The starting design was a nanobody that sat across a helical patch of the putative monooxygenase Rv0793, with its long CDR3 reaching an adjacent loop and strand.

Target sequence: MTSPVAVIARFMPRPDARSALRALLDAMITPTRAEDGCRSYDLYESADGGELVLFERYRSRIALDEHRGSPHYLNYRAQVGELLTRPVAVTVLAPLDEASA

Starting binder: EVQLVESGGGVVQPGGSLRLSCAASGFTFSSHIMSWVRQAPGKGPEWVSSISGKKGNTLYADSVKGRFTISRDNSKNTLYLQMNSLRPEDTALYYCARDDPNPPSGRGLFGLDHSSQGTLVTVSS

Predicted structure:
Amino acid sequence: MTSPVAVIARFMPRPDARSALRALLDAMITPTRAEDGCRSYDLYESADGGELVLFERYRSRIALDEHRGSPHYLNYRAQVGELLTRPVAVTVLAPLDEASA
Amino acid sequence: EVQLVESGGGVVQPGGSLRLSCAASGFTFSSHIMSWVRQAPGKGPEWVSSISGKKGNTLYADSVKGRFTISRDNSKNTLYLQMNSLRPEDTALYYCARDDPNPPSGRGLFGLDHSSQGTLVTVSS
């Protein structure tokens, strides 16, 4: 009934915090993928090595909102800002042509 | 325009209690994670506690667990912090902040967008 949404999140770590950022994002993977409304939650590194990137898919905007209210999301938000040179760059996407999952 | 207005600070003896309030306007309060942050004299900001929008999940800094309770009343657009068993180390300017997962520009520590004047809590020995 509701439209799926996707999210791209880009993280620019401080040089001395790359390992800590990776560990924080790794800790998000299993609990996020266990959310009923999460279709995928995949972590990438940019080809130039300068960024970490999450590509996320949720069944609906409501599912995204539930993710953002979860205990694991709260924990991640409380810690992530100190690890970055700038705030997380987030783009929320509406699918135009996306394989179903 | 987003506005956050804190109140409830004051002077209290160690072991005492205070309840802080934050009145929010200009955005859909129930949709946002809200946080309390404090800044002690001569120190940088310290995250204290956060609460999710609708489900009310909470998280606390280790320094305040068991003593502070964050809550919200979405019908009144108000965020609260109940502070019990206060210690001199809790002396700080306390302010509430809205978490913005997609901020329009780089702002502040912790990725929080809007600060306010805050409310001063002094725990005198």
């Amino acid at each position: 009934m509701t439209s799926p949404v996707a999210v791209i999140a880009r993280f620019m770590p401080r040089p001395d915090a790359r390992s800590a950022l990776r560990a924080l994002l790794d800790a998000m993977i299993t609990p996020t993928r266990a959310e009923d409304g999460c279709r995928s939650y995949d972590l990438y590194e940019s080809a130039d090595g300068g960024e970490l990137v999450l590509f996320e898919r949720y069944r609906s905007r409501i599912a995204l909102d539930e993710h953002r209210g979860s205990p694991h999301y709260l924990n991640y938000r409380a810690q992530v800002g100190e690890l970055l040179t700038r705030p997380v760059a987030v783009t929320v996407l509406a699918p135009l042509d996306e394989a179903s999952a | 325009e987003v506005q956050l207005v804190e109140s409830g600070g004051g002077v209290v003896q160690p072991g005492g209690s205070l309840r802080l309030s934050c009145a929010a306007s200009g955005f859909t309060f129930s949709s946002h994670i809200m946080s309390w942050v404090r800044q002690a004299p001569g120190k940088g900001p310290e995250w204290v506690s956060s609460i999710s929008g609708k489900k009310g999940n909470t998280l606390y800094a280790d320094s305040v667990k068991g003593r502070f309770t964050i809550s919200r009343d979405n019908s009144k657009n108000t965020l609260y912090l109940q502070m019990n068993s206060l210690r001199p180390e809790d002396t700080a300017l306390y302010y509430c902040a809205r978490d913005d997962p997609n901020p329009p520009s780089g702002r502040g520590l912790f990725g929080l967008d809007h600060s306010s004047q805050g409310t001063l809590v002094t725990v005198s020995s």

All structures and effects described here are a structural model's predictions, plausible but never measured. Numbering is sequential along each chain and follows no antibody scheme.

Binder I33 rested on target Y73 and L74, while binder W47, S52, N57 and L59 covered the surrounding helical surface. In CDR3, D99 and D100 held target R77, and P101, N102, P103 and F110 met target R68, V90, P87 and E82, respectively. Each variant was compared with its parent, the best design up to that point.

The first variant combined P101Y and G106Y in CDR3, where P101 had leaned on target R68 and G106 had grazed target P87. Introducing them decreased predicted affinity, and the binder could no longer be placed reliably. Two large rings, replacing a rigid proline and a flexible glycine, may have altered the loop's shape.

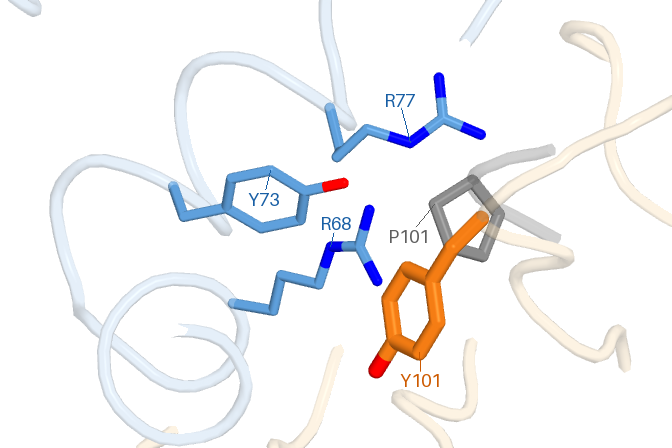
P101Y beside target R68, Y73 and R77, with the old side chain gray, the new one orange and target residues blue. Each close-up shows one of several predicted models, with close polar atoms joined by dashes; only those that persist from model to model count as bonds in the text.

F29I, P101E and N102K came next. F29 in CDR1 had no lasting contact, P101 touched target R68, and N102 hydrogen-bonded to the backbone of target V90. This binder was a weaker predicted hit than the parent, with an uncertain placement. Lysine may have been a poor substitute for the short amide, but no change was isolated.

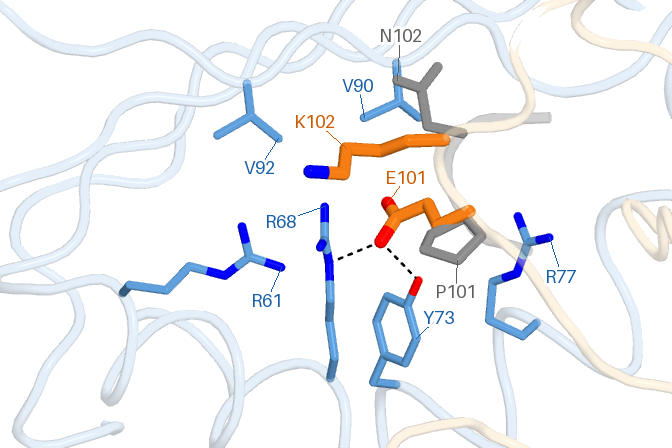
P101E and N102K with target R68, R77 and V90.

T58S and R107F altered residues that only brushed target L74 and P87, respectively, while the accompanying D99Y replaced the salt-bridge partner of target R77. The effect on computed binding was a large reduction. No dependable pose emerged, and the loss of the charge pair was the likeliest cause.

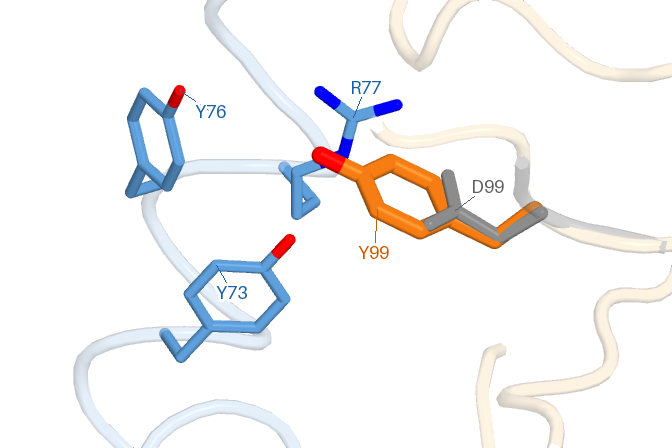
D99Y laid onto the parent's pose, with target Y73, Y76 and R77.

Another variant joined I51W and S52L in CDR2 with F110D in CDR3. I51 had skimmed target L74, S52 lay against target G69, and F110 against target E82. This one was predicted to bind far worse, and its position was unresolved. Extra bulk in CDR2 could have crowded the helical surface, and aspartate could have repelled E82.

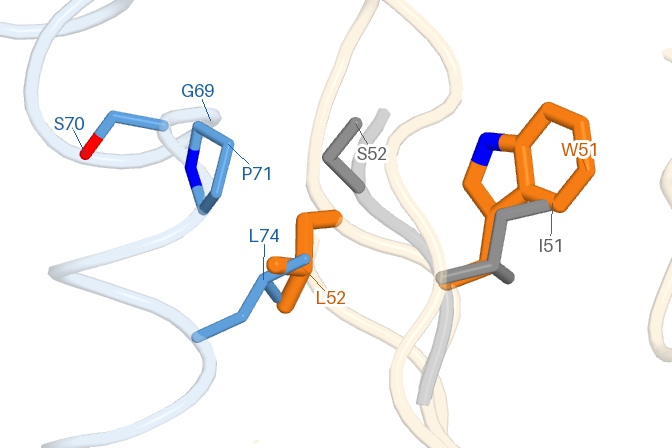
S52L and I51W laid onto the parent's pose, with target G69, P71 and L74.

S52K, D99P and S105G changed the binder's contact with target G69, its salt bridge to R77 and a glancing touch on P87. Introducing them sharply decreased predicted affinity and left no trustworthy pose. Like the tyrosine before it, proline at 99 could not offer R77 a negative charge, although the other changes may also have hurt.

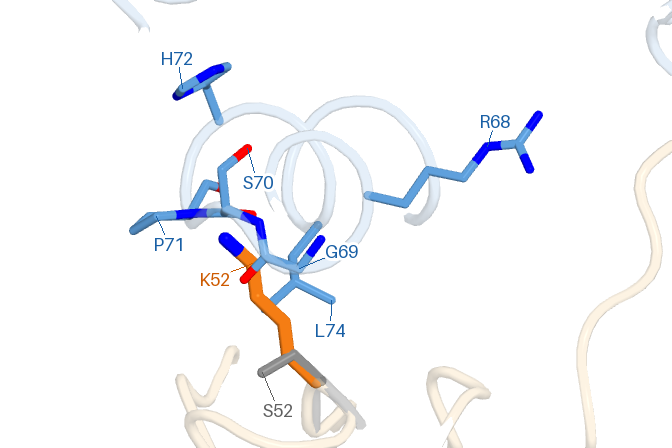
S52K laid onto the parent's pose, with target G69, S70 and P71.

P101E was then paired with N102A, at the positions facing target R68 and V90. The resulting binder was a weaker hit than the parent in the model, which could not settle on its placement. Alanine lacks the amide that had bonded to the V90 backbone, a plausible part of the cost.

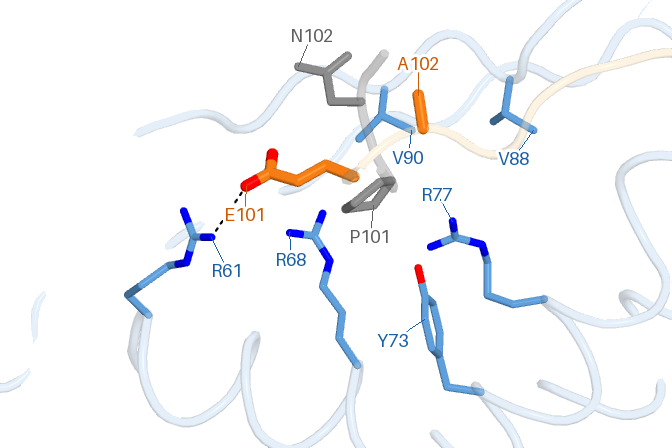
P101E and N102A with target R68, R77, V88 and V90.

The next changes were N57G, N102G and G106V. N57 had touched target P71 and bonded to the G69 backbone, N102 had bonded to the V90 backbone, and G106 just reached P87. The effect on predicted binding was a large reduction, with no reliable pose. The new glycines removed hydrogen-bonding side chains and probably loosened both loops.

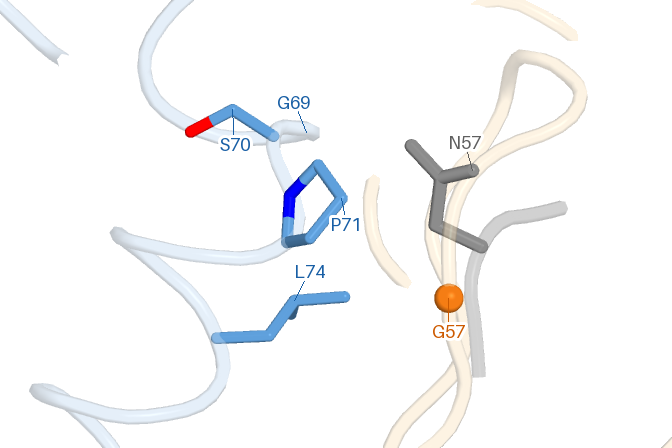
N57G with target G69, S70, P71 and L74.

S31R in CDR1 was tried with P103Y and F110I. S31 had no regular partner, while P103 rested on target P87 and F110 on target E82. This variant was predicted to bind far better and became the parent. R31 formed a salt bridge with target D65, Y103 kept the P87 contact, and I110 had no stable contact. Nearby, binder P101 gained a backbone hydrogen bond to target R77 and contact with V90, and binder N102 paired backbone to backbone with target V88. The new charge pair and a better-seated CDR3 probably helped, but the credit could not be divided.

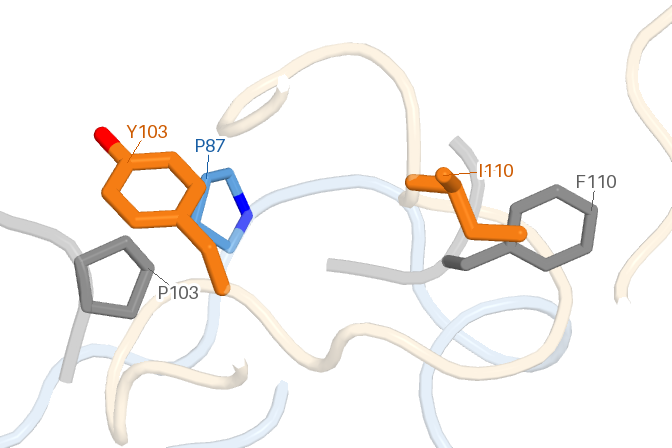
F110I and P103Y near target P87, with the old binder laid onto the new pose.

On this parent, P101E, N102A and P104F altered the middle of CDR3. P101 had met target R68, R77 and V90, N102 had bonded to V88, and P104 had nestled among R77, V80, G81 and V88. Introducing the changes greatly decreased predicted affinity. None of the new residues held a contact, and binder D100 and R107 lost their backbone hydrogen bonds to the target. Removing both prolines while adding a bulky ring may have unseated the loop.

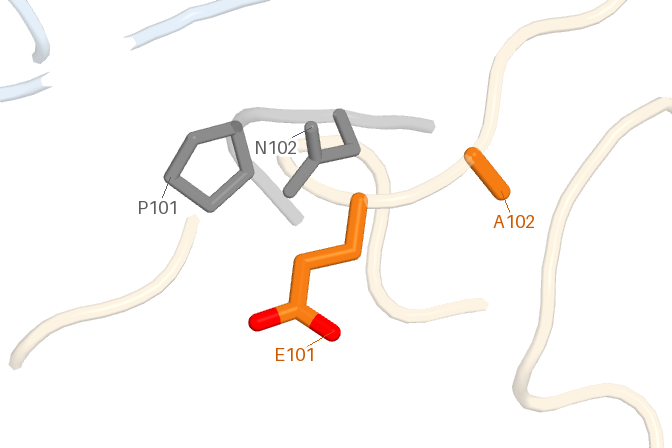
P101E and N102A, with the old binder laid onto the new pose and no target residue close enough to draw.

H32Y in CDR1 and L112F in CDR3 replaced residues with no persistent target contact. The binder carrying them was a far weaker predicted hit than the parent. Binder S52, N102 and Y103 gained hydrogen bonds, but I33 and D99 no longer pressed against target R77, and N102 lost its backbone pairing with target V88. Neither new ring engaged the target, so the cause was presumably indirect, perhaps altered support for the loops.

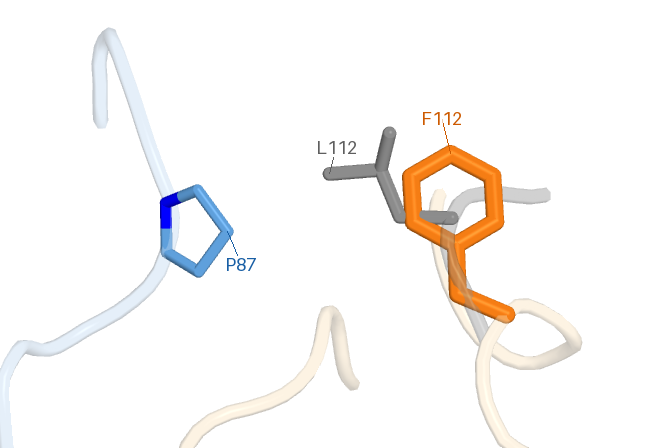
L112F with target P87.

D100N, N102K and P104F followed. The D100 backbone had bonded to target R77, N102 had bonded to V88, and P104 had sat between the target's helix and loop. The effect on modelled binding was a large reduction. Without a credible pose, contacts could not explain it, though this variant again replaced both N102 and P104.

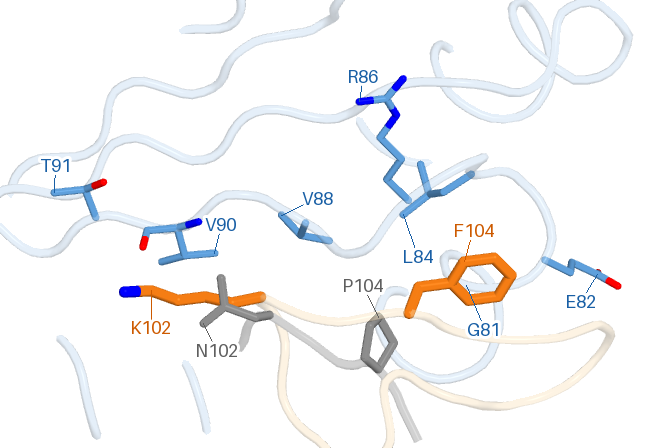
P104F and N102K laid onto the parent's pose, with target G81, E82, V88 and V90.

P101E was next combined with R107Y. P101 lay against target R68 and V90, while R107 made a salt bridge to target E82 and backbone bonds to A78 and E82. The variant was predicted to bind far worse. E101 formed a salt bridge with R68, but Y107 held nothing, and binder R31 lost its bridge to target D65. Losing the arginine's anchorage probably outweighed the new charge pair.

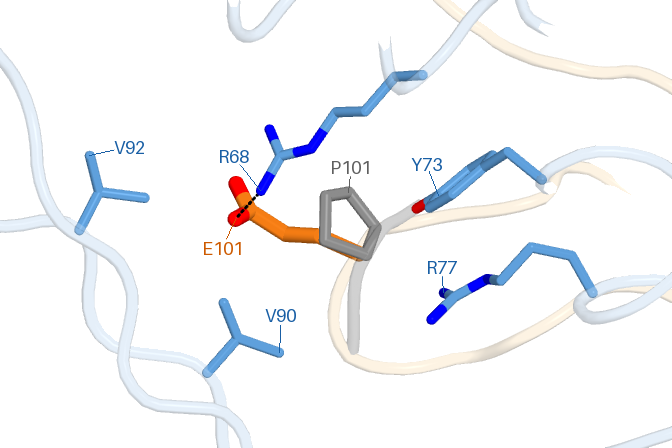
P101E with target R68, Y73, R77 and V90.

I33N and P104Q put amides at two nonpolar positions. I33 had covered target Y73, L74 and R77, and P104 had fitted against R77, V80, G81 and V88. Introducing them decreased predicted affinity. N33 kept L74 and bonded to the backbone of target R68, Q104 lay on target P87 instead, and binder D100 and P101 lost their backbone bonds to R77. New hydrogen bonds apparently did not repay the loss of snug nonpolar packing.

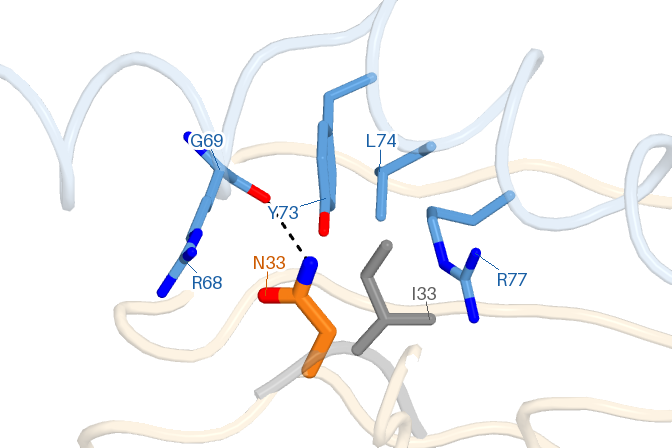
I33N with target R68, Y73, L74 and R77.

N57Y, P101E and N102A were then made together. N57 had touched target P71, P101 had met R68, R77 and V90, and N102 had bonded to V88. This binder was a weaker predicted hit than the parent. Y57 spread over target S70 and P71, but A102 made only faint contact, E101 took over the backbone pairing with V88, and binder D100 and P104 lost contacts with R77. CDR3 seemed to have slipped out of register.

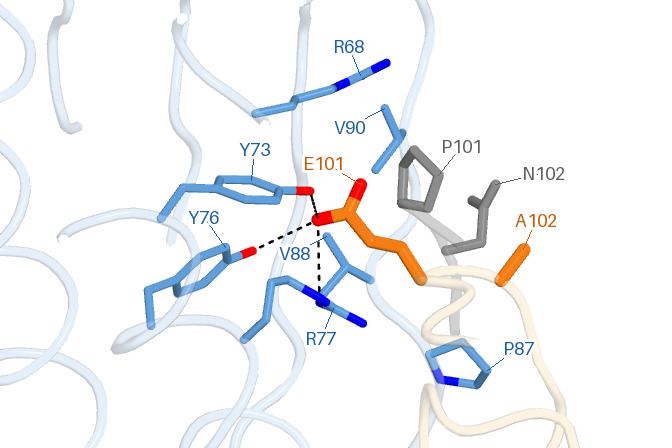
P101E and N102A with target Y73, R77, V88 and V90.

Another variant carried just N57Y and P101E, replacing the asparagine on target P71 and the proline on target R68 and V90. The effect on predicted binding was an improvement, and it became the parent. Y57 covered target S70 and P71, while E101 added a salt bridge to R68 and kept the backbone bond to R77. Either the broader ring or the added charge could have supplied the gain. This variant differed from the previous one only in keeping N102, whose side-chain bond to the target V88 backbone probably held the loop in place.

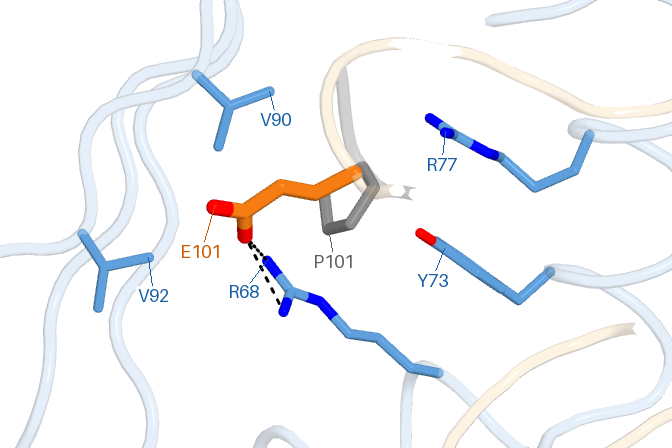
P101E with target R68, R77, V90 and V92.

D99L and G106S changed the acid paired with target R77 and a glycine that skirted R77 and A78. This variant was expected to bind far worse than the parent. L99 still touched R77 but could not form the salt bridge, the binder shifted, and E101 lost its backbone bond to R77 and its contact with target V90. Packing alone seemed unable to replace the charge, although serine may also have strained the loop.

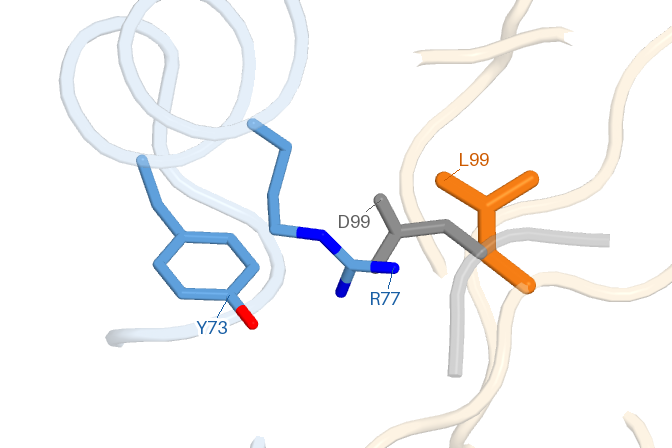
D99L with target Y73 and R77.

R31E, N102A and Y103F changed the binder's partners for target D65, V88 and P87, respectively. Introducing them greatly decreased predicted affinity. E31 and F103 kept no regular contact, A102 merely grazed target V90, and binder P104 came away from target G81 and V88. Repulsion between E31 and D65 plausibly compounded the loss of the amide, while the role of the tyrosine hydroxyl remained unclear.

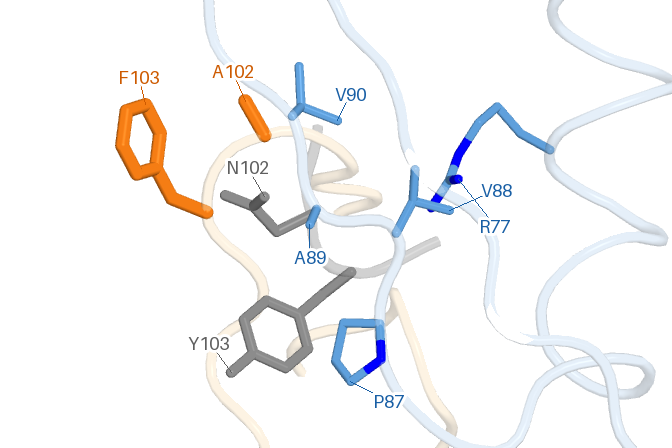
N102A and Y103F with target P87, V88 and V90.

The best design overall carried S31R, N57Y, P101E, P103Y and F110I. It was predicted to bind far better than the starting design, with a confidently modelled interface.

Final binder: EVQLVESGGGVVQPGGSLRLSCAASGFTFSRHIMSWVRQAPGKGPEWVSSISGKKGYTLYADSVKGRFTISRDNSKNTLYLQMNSLRPEDTALYYCARDDENYPSGRGLIGLDHSSQGTLVTVSS

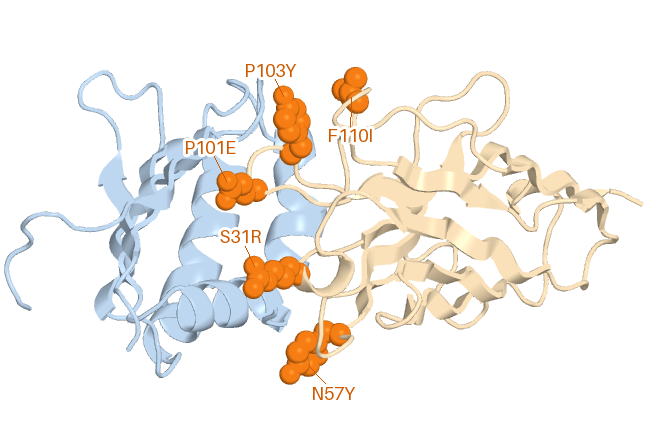
The final complex, with the target pale blue, the binder pale orange and side chains that differ from the start as orange spheres.

The predictions favored a binder that answered this target's charges: acids at binder 99 and 101 for target R77 and R68, and arginines at binder 31 and 107 for target D65 and E82. Target R77 was the hub, also held by the backbone of binder 100 and 101. Nonpolar I33 and compact P104 suited the surface around it, W47 and L59 lay along the helix, and tyrosines at 57 and 103 covered target P71 and P87. Asparagine at binder 102, bonded to the target V88 backbone, had the most direct support, since the other preferences came from grouped changes or contacts alone.

The predictions disfavored variants that removed D99, N102 or R107, reversed the charge at 31, enlarged S52 or P104, or made position 33 polar. Even larger rings at binder 32 and 112, which had no lasting target contact, were costly together. Above all, the model favored new contacts that left CDR3 seated against target R77 and V88.